# A nanobody against a DUF6527 family protein

The target, a DUF6527 family protein from Bacteroidota or possibly one domain of it: MMKFKHVFMTEIPQDPEQGILYVSIQYKVVVHLCACGCKNKVVTRLSPKDWELTFDGNGITLYPSIGNWNFKCQSHYWVKNNSIIDINDKPKVEKRKKKNFFSFFKLF

The starting nanobody (VHH): EVQLVESGGGLVQAGGSLRLSCAASGSISSIYESGWYRQAPGKQRVVVASITSRGTTRYSNSVKGRFTISRDNAKNTVYLQMNSLKPEDTAVYYCWLLTRNNALYWGQGTQVTVSS

This is the structural model for those sequences.
Amino acid sequence: MMKFKHVFMTEIPQDPEQGILYVSIQYKVVVHLCACGCKNKVVTRLSPKDWELTFDGNGITLYPSIGNWNFKCQSHYWVKNNSIIDINDKPKVEKRKKKNFFSFFKLF
Amino acid sequence: EVQLVESGGGLVQAGGSLRLSCAASGSISSIYESGWYRQAPGKQRVVVASITSRGTTRYSNSVKGRFTISRDNAKNTVYLQMNSLKPEDTAVYYCWLLTRNNALYWGQGTQVTVSS
């Protein structure tokens, strides 16, 4: 499971570091480099119509998921409590195991 | 435990239409976000569309203008209306759901075959 750090600041660096969620409340954005490692900059605008940020004192959650479908990597992930949850690949093992196990056994 | 039941796949001629459904069973408080992926033979699974609990839709460029994702919150069901189907749309289509308690579920897939 990949986990980013977060930092609250007003001015987001022009050259952000991989693995950091840069949160600017003043400019209502969160910026990070794409979780896949392609180094494309991802900007999520914070608004009732775009992304909603939740901070529980320990971590940052962004709603909804981030879909970078115009990038060559086409990454799609959810940022929950600083963790990157890949929606297309590498789901949690329990979910895949339970689904495959039950589907297989229902045939026999 | 949540189970996803997909339906609506099948064989269709190019230019035709299909409507896929993905119904969630079990105890669900709400669907946070849901969507569809597809996997053609020998290729990686790729995104088709997603829809948020607020109704915001997103589409891959290959289906934009031809496919429409929608949801029925009362039925915990997500639909994919596929119009103007092309042979390159042939794939297994998987639905996925992200719930408010942060669980991610995948359907077992439904085959869509578009003949020329």

The site spanned target strands bearing Glu52, Tyr63, His76, Trp78 and Lys80, and loops bearing Ser65, Trp69 and Ile87. The binder's CDR1 and CDR2 gathered around target Tyr63 and Ser65, while CDR3 and part of the framework lay against target His76, Trp78 and Ile87.

All structures and binding effects here were computed, and none is an experimental finding. Numbering is sequential along each chain, not by an antibody scheme. Each variant was made from the reference, the best design up to then, and compared with it.

## CDR3 and the neighbouring loops

The W96R variant's predicted affinity for the target decreased. Binder Trp96, in CDR3, had rested against target His76 and Ile87. A charged, flexible arginine probably substituted poorly for that broad ring, but the variant could not be placed reliably, so its contacts remained unknown.

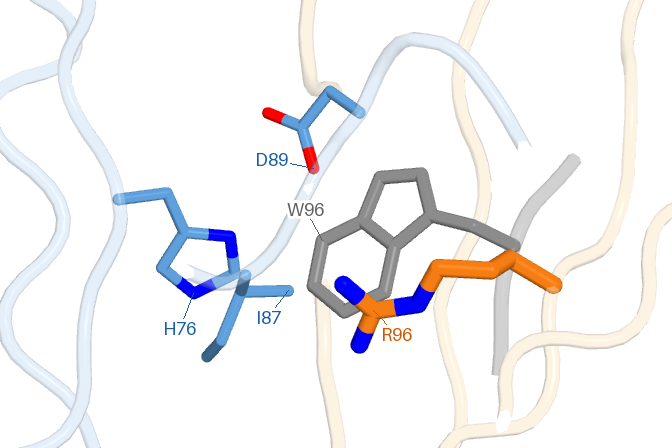
W96R near target His76, Ile87 and Asp89, with the old side chain gray, the new one orange and target residues blue. Each close-up shows one of several predicted models, with close polar atoms joined by dashes; the text follows the consensus of the predictions, so the two can differ.

Modelling suggested that, upon S53D/N102D, the binder gained a great deal of affinity, and this variant became the reference. In CDR3, Asn102 had lain against target Trp78 and Lys80, whereas Asp102 formed a salt bridge with that lysine and touched target Ile85. In CDR2, Asp53 hydrogen-bonded to target Tyr63, as the serine had, and also leaned on it. The new charge pair was an attractive explanation, but the binder had shifted and either replacement could have contributed.

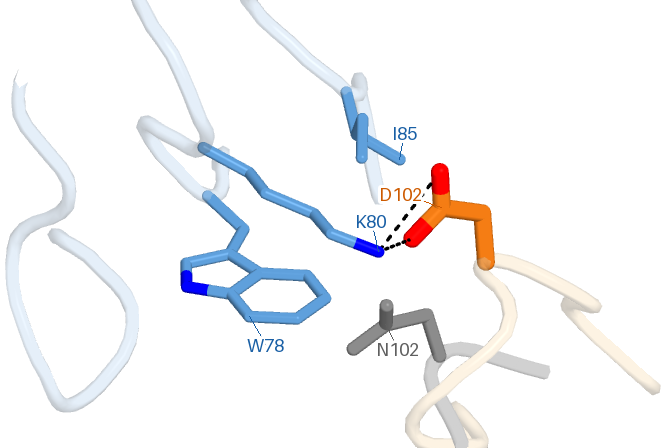
N102D with target Trp78, Lys80 and Ile85.

The Y32A/D102N variant's computed affinity was lower than the reference's. Tyr32 in CDR1 had sat against target Tyr63 and Trp78, and alanine only grazed the former. Asn102 stayed against target Lys80 but, being neutral, gave up the salt bridge. Both losses plausibly mattered.

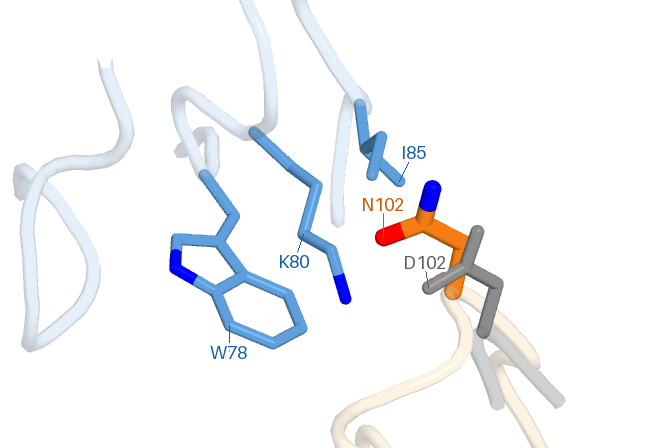
D102N with target Trp78, Lys80 and Ile85.

## CDR2 and CDR1 around target Tyr63 and Ser65

The R54H variant was predicted to lose much affinity. Arg54 in CDR2 had paired with target Glu52 while lying along target Tyr63. Histidine, shorter and mostly uncharged, hardly reached either, and binder Thr52 also lost its hydrogen bond to that tyrosine. This single replacement suggested that the position needed arginine's reach and charge.

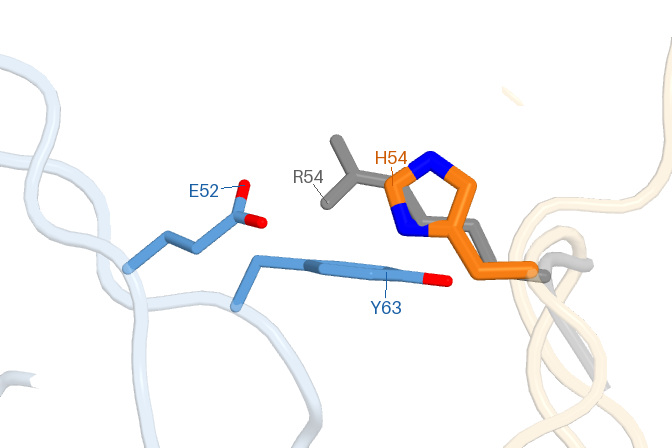
R54H with target Glu52 and Tyr63.

The modelled complex bearing D53Y was likely much looser than the reference complex. Tyr53 still contacted target Tyr63, but now hydrogen-bonded through backbone. The binder moved, its Thr52 and Arg54 lost contacts with the same tyrosine, and its Arg58 lost a bond to the backbone of target Ser65. The bulky ring apparently unsettled CDR2 as a whole.

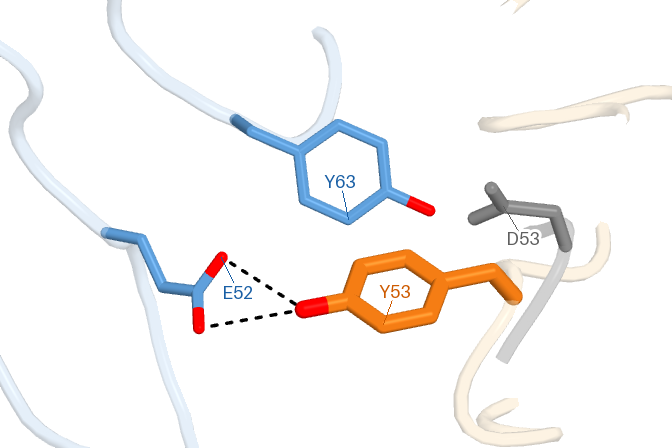
D53Y with target Glu52 and Tyr63.

The E33M/S50I variant was expected to bind far less avidly than the reference. Glu33 in CDR1 had hydrogen-bonded to both side chain and backbone of target Ser65. Methionine spread over target Tyr63, Pro64, Ser65 and Trp78 without those bonds, and Ile50 in CDR2 pressed on target Trp69 and His76, where the serine had only brushed the tryptophan. The added nonpolar contact seemingly could not repay the lost polar bonds, though the replacements' separate effects were unresolved.

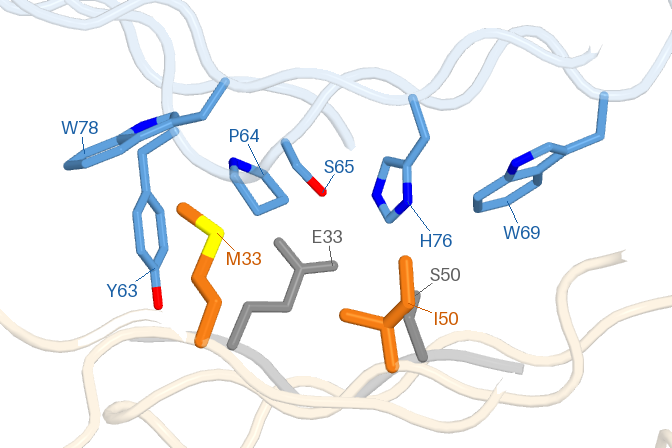
E33M/S50I with target Tyr63, Pro64, Ser65, Trp69, His76 and Trp78.

The R58N/Y105D variant's predicted affinity fell sharply. Arg58 in CDR2 had also hydrogen-bonded to target Ser65 and lain against target Trp69, but the shorter asparagine made no lasting contact. In CDR3, Asp105 skimmed target Ile87, Asp89 and Lys90, where the tyrosine had had no regular partner. Binder Asp102 also lost its salt bridge as the pose changed, so the damage extended beyond the replaced residues.

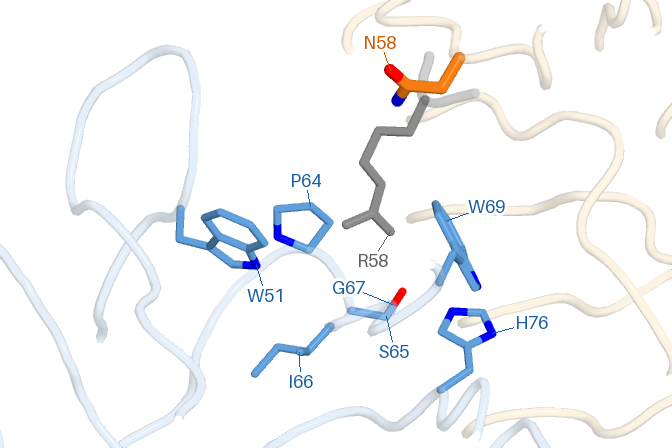
R58N with target residues including Ser65, Gly67 and Trp69.

Modelling indicated that, upon E33G, the binder lost considerable affinity. Glycine made neither of the glutamate's bonds to target Ser65 and scarcely met target Trp78. This replacement came alone, supporting a role for the carboxylate as a hydrogen-bond acceptor, although glycine may also have loosened CDR1.

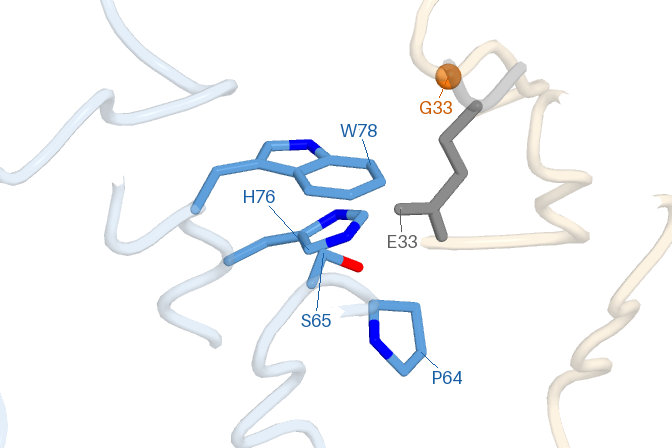
E33G with target Pro64, Ser65, His76 and Trp78.

The Y32H variant's computed affinity was higher than the reference's, and it became the new reference. His32 kept the tyrosine's contacts with target Tyr63 and Trp78, added target Pro64 and Ser65, and hydrogen-bonded to the tryptophan. The smaller, polar ring seemed to let CDR1 settle more snugly.

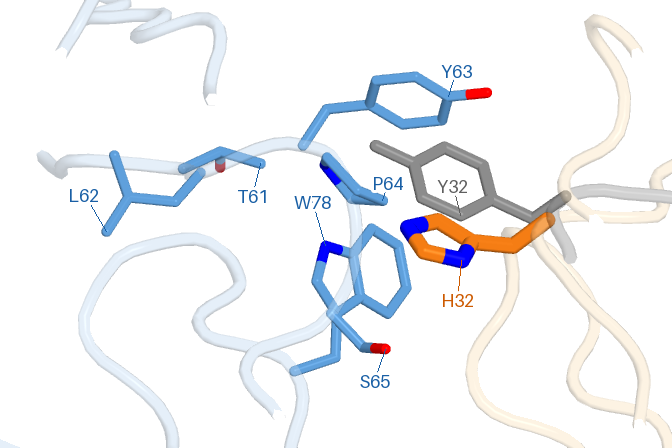
Y32H with target residues including Tyr63, Pro64, Ser65 and Trp78.

## The CDR2 arginines

The R54P/N101A variant was predicted to give up much affinity. Proline still touched target Tyr63 but could not pair with target Glu52, and it may have constrained the loop. Ala101 in CDR3 surrendered only a glancing contact with target Lys80. The arginine was the likelier cause, given R54H.

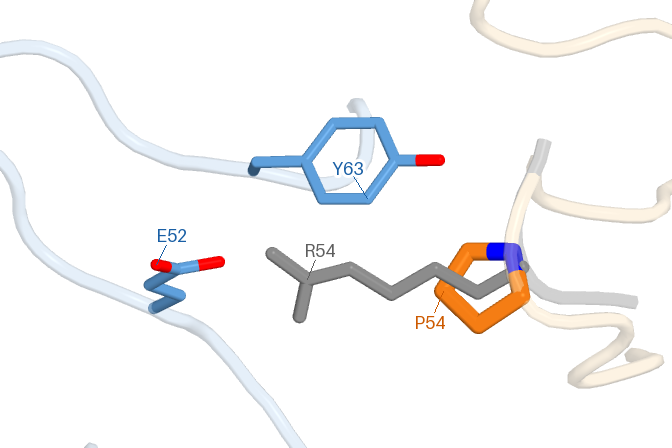
R54P with target Glu52 and Tyr63.

The modelled complex bearing R54L/T99V was likely looser than the reference complex. Leu54 left target Glu52 and Tyr63 for faint contact with target Pro48 and Lys49, and Val99 in CDR3 lost the threonine's light touch on target Trp78. As the binder moved, framework Arg45 found a salt bridge with target Asp89, which perhaps cushioned the loss.

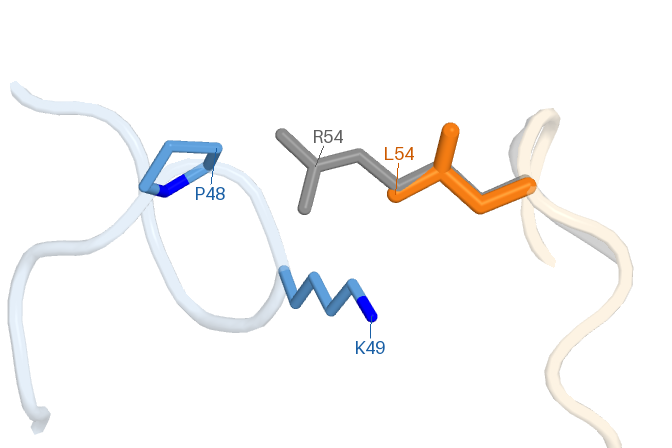
R54L near target Pro48 and Lys49, with the old binder laid onto the new pose.

The R58Q variant was expected to bind much less avidly than the reference. Glutamine merely brushed target Trp69 and made neither of the arginine's bonds to target Ser65. As with asparagine, an amide seemed unable to replace the long reach and multiple donors of arginine, and here no second replacement confused the comparison.

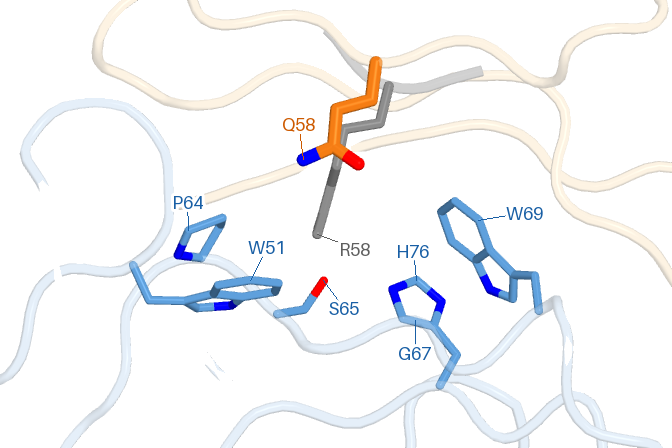
R58Q with target residues including Ser65, Gly67 and Trp69.

The R54V/N101D variant's predicted affinity dropped steeply. Neither new residue held on to the target, so the salt bridge to target Glu52 was gone and Asp101 gained nothing from target Lys80. In the altered pose, binder His32 also left target Trp78.

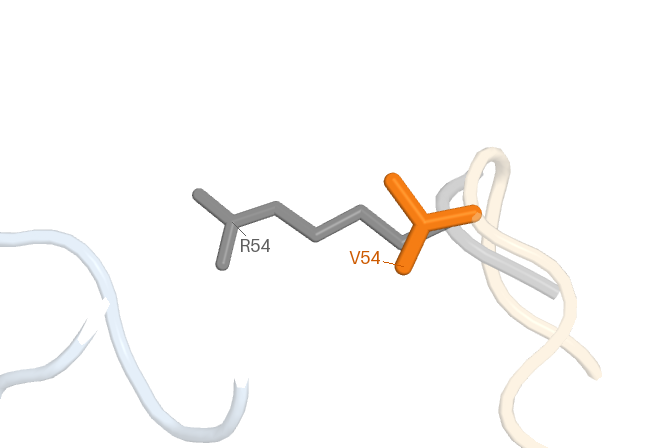
R54V, with the old binder laid onto the new pose and no target residue close enough to draw.

## The tips of the CDR loops

Modelling suggested that, upon R100D, the binder retained about the same affinity, and the reference stood. This CDR3 position hydrogen-bonded to target Lys80 through backbone both before and after, which probably explained its tolerance of charge reversal. Meanwhile binder His32 lost its bond to target Trp78 and Glu33 gained one, possibly an even exchange.

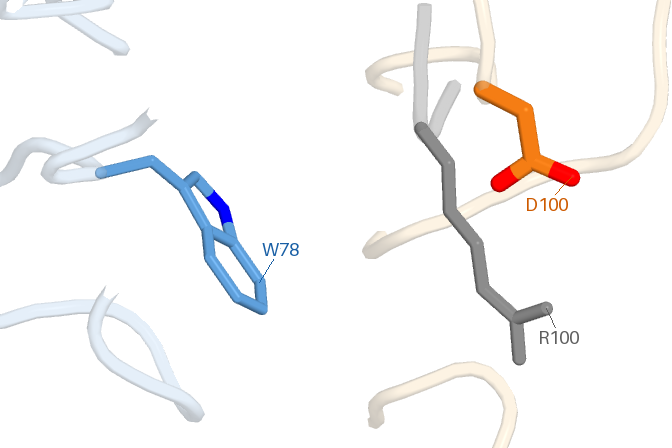
R100D with target Trp78.

The D53L/R100K variant's computed affinity was far below the reference's. Leucine had no polar group to replace the aspartate's bond to target Tyr63, leaving a backbone bond. Lys100 lost the backbone bond to target Lys80, despite keeping the positive charge. Since position 100 had tolerated aspartate, suspicion fell mainly on Leu53, though neither replacement was tested alone.

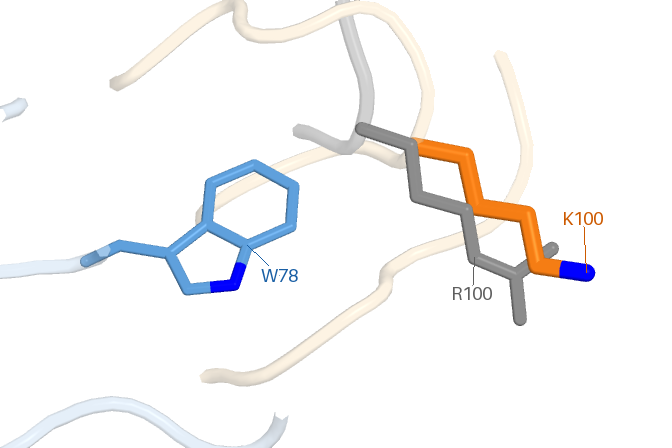
R100K with target Trp78.

The D53S/N101Q variant was predicted to lose a large amount of affinity. Gln101 grazed target Lys80 just as the asparagine had, but Ser53 no longer engaged target Tyr63, and the binder shifted. Serine had made that contact in the starting design, so its usefulness apparently depended on the pose. The result hinted that Asp53 had contributed to the earlier gain.

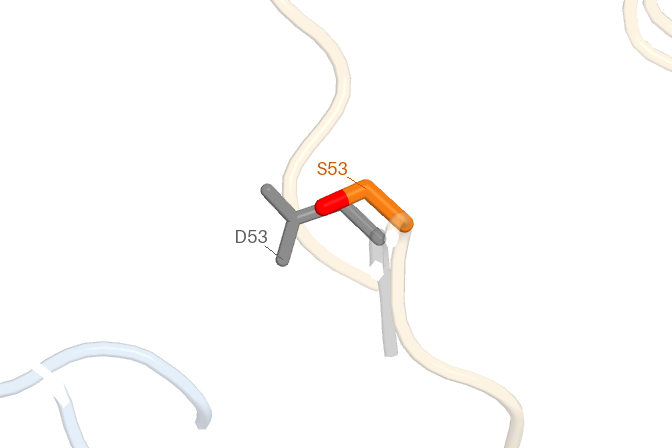
D53S, with the old binder laid onto the new pose and no target residue close enough to draw.

The modelled complex bearing H32E/T56I was likely tighter than the reference complex, and both replacements were kept. Glu32 stayed against target Trp78 and formed a salt bridge with target Lys80, relinquishing the histidine's contacts with target Tyr63, Pro64 and Ser65. In CDR2, where Thr56 had made no lasting contact, Ile56 covered target Tyr63 and Pro64. Binder Glu33 also gained hydrogen bonds to target His76 and Trp78. The replacements looked complementary, but neither could be credited alone.

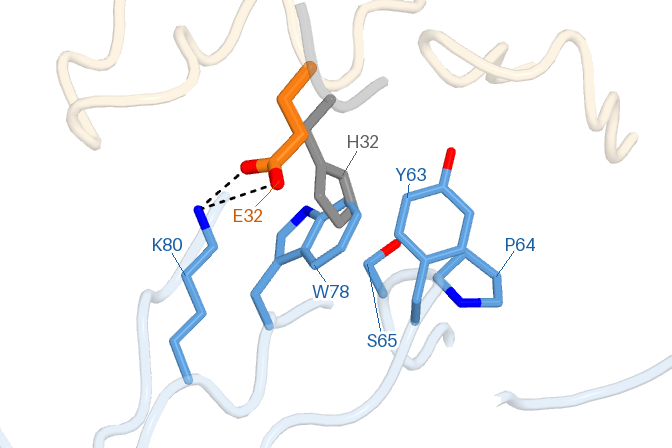
H32E with target Tyr63, Pro64, Ser65, Trp78 and Lys80.

## What this target wants from a binder

The best design carried Y32E/S53D/T56I/N102D and was predicted, with a confidently modelled interface, to bind far better than the start.

Its sequence: EVQLVESGGGLVQAGGSLRLSCAASGSISSIEESGWYRQAPGKQRVVVASITDRGITRYSNSVKGRFTISRDNAKNTVYLQMNSLKPEDTAVYYCWLLTRNDALYWGQGTQVTVSS

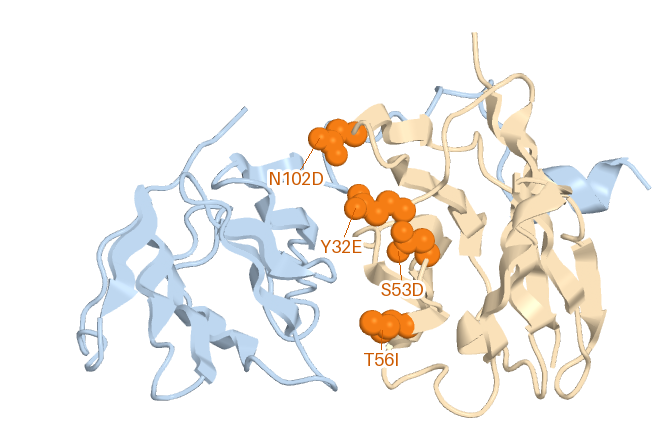
The final complex, with the target pale blue, the binder pale orange and side chains that differ from the start as orange spheres.

The predictions favored long, positive arginines at binder positions 54 and 58, facing target Glu52 and Ser65, and a glutamate at 33 to accept hydrogen bonds from target Ser65, His76 and Trp78. Single replacements at each of these positions were costly. They also favored a compact aspartate at 53 against target Tyr63. Acids at 32 and 102 around target Lys80, and a nonpolar isoleucine at 56 over target Tyr63 and Pro64, were favored too, although that evidence came from paired replacements. Binder Trp96, Leu98, Leu104 and Trp106 supplied a hydrophobic surface for target Ile87, while position 100 accepted either arginine or aspartate.

The predictions argued against shortening either CDR2 arginine, putting bulky or nonpolar residues at 53, removing the carboxylate at 33 or placing arginine at 96. Added nonpolar contact appeared most useful where it cost no existing polar bond.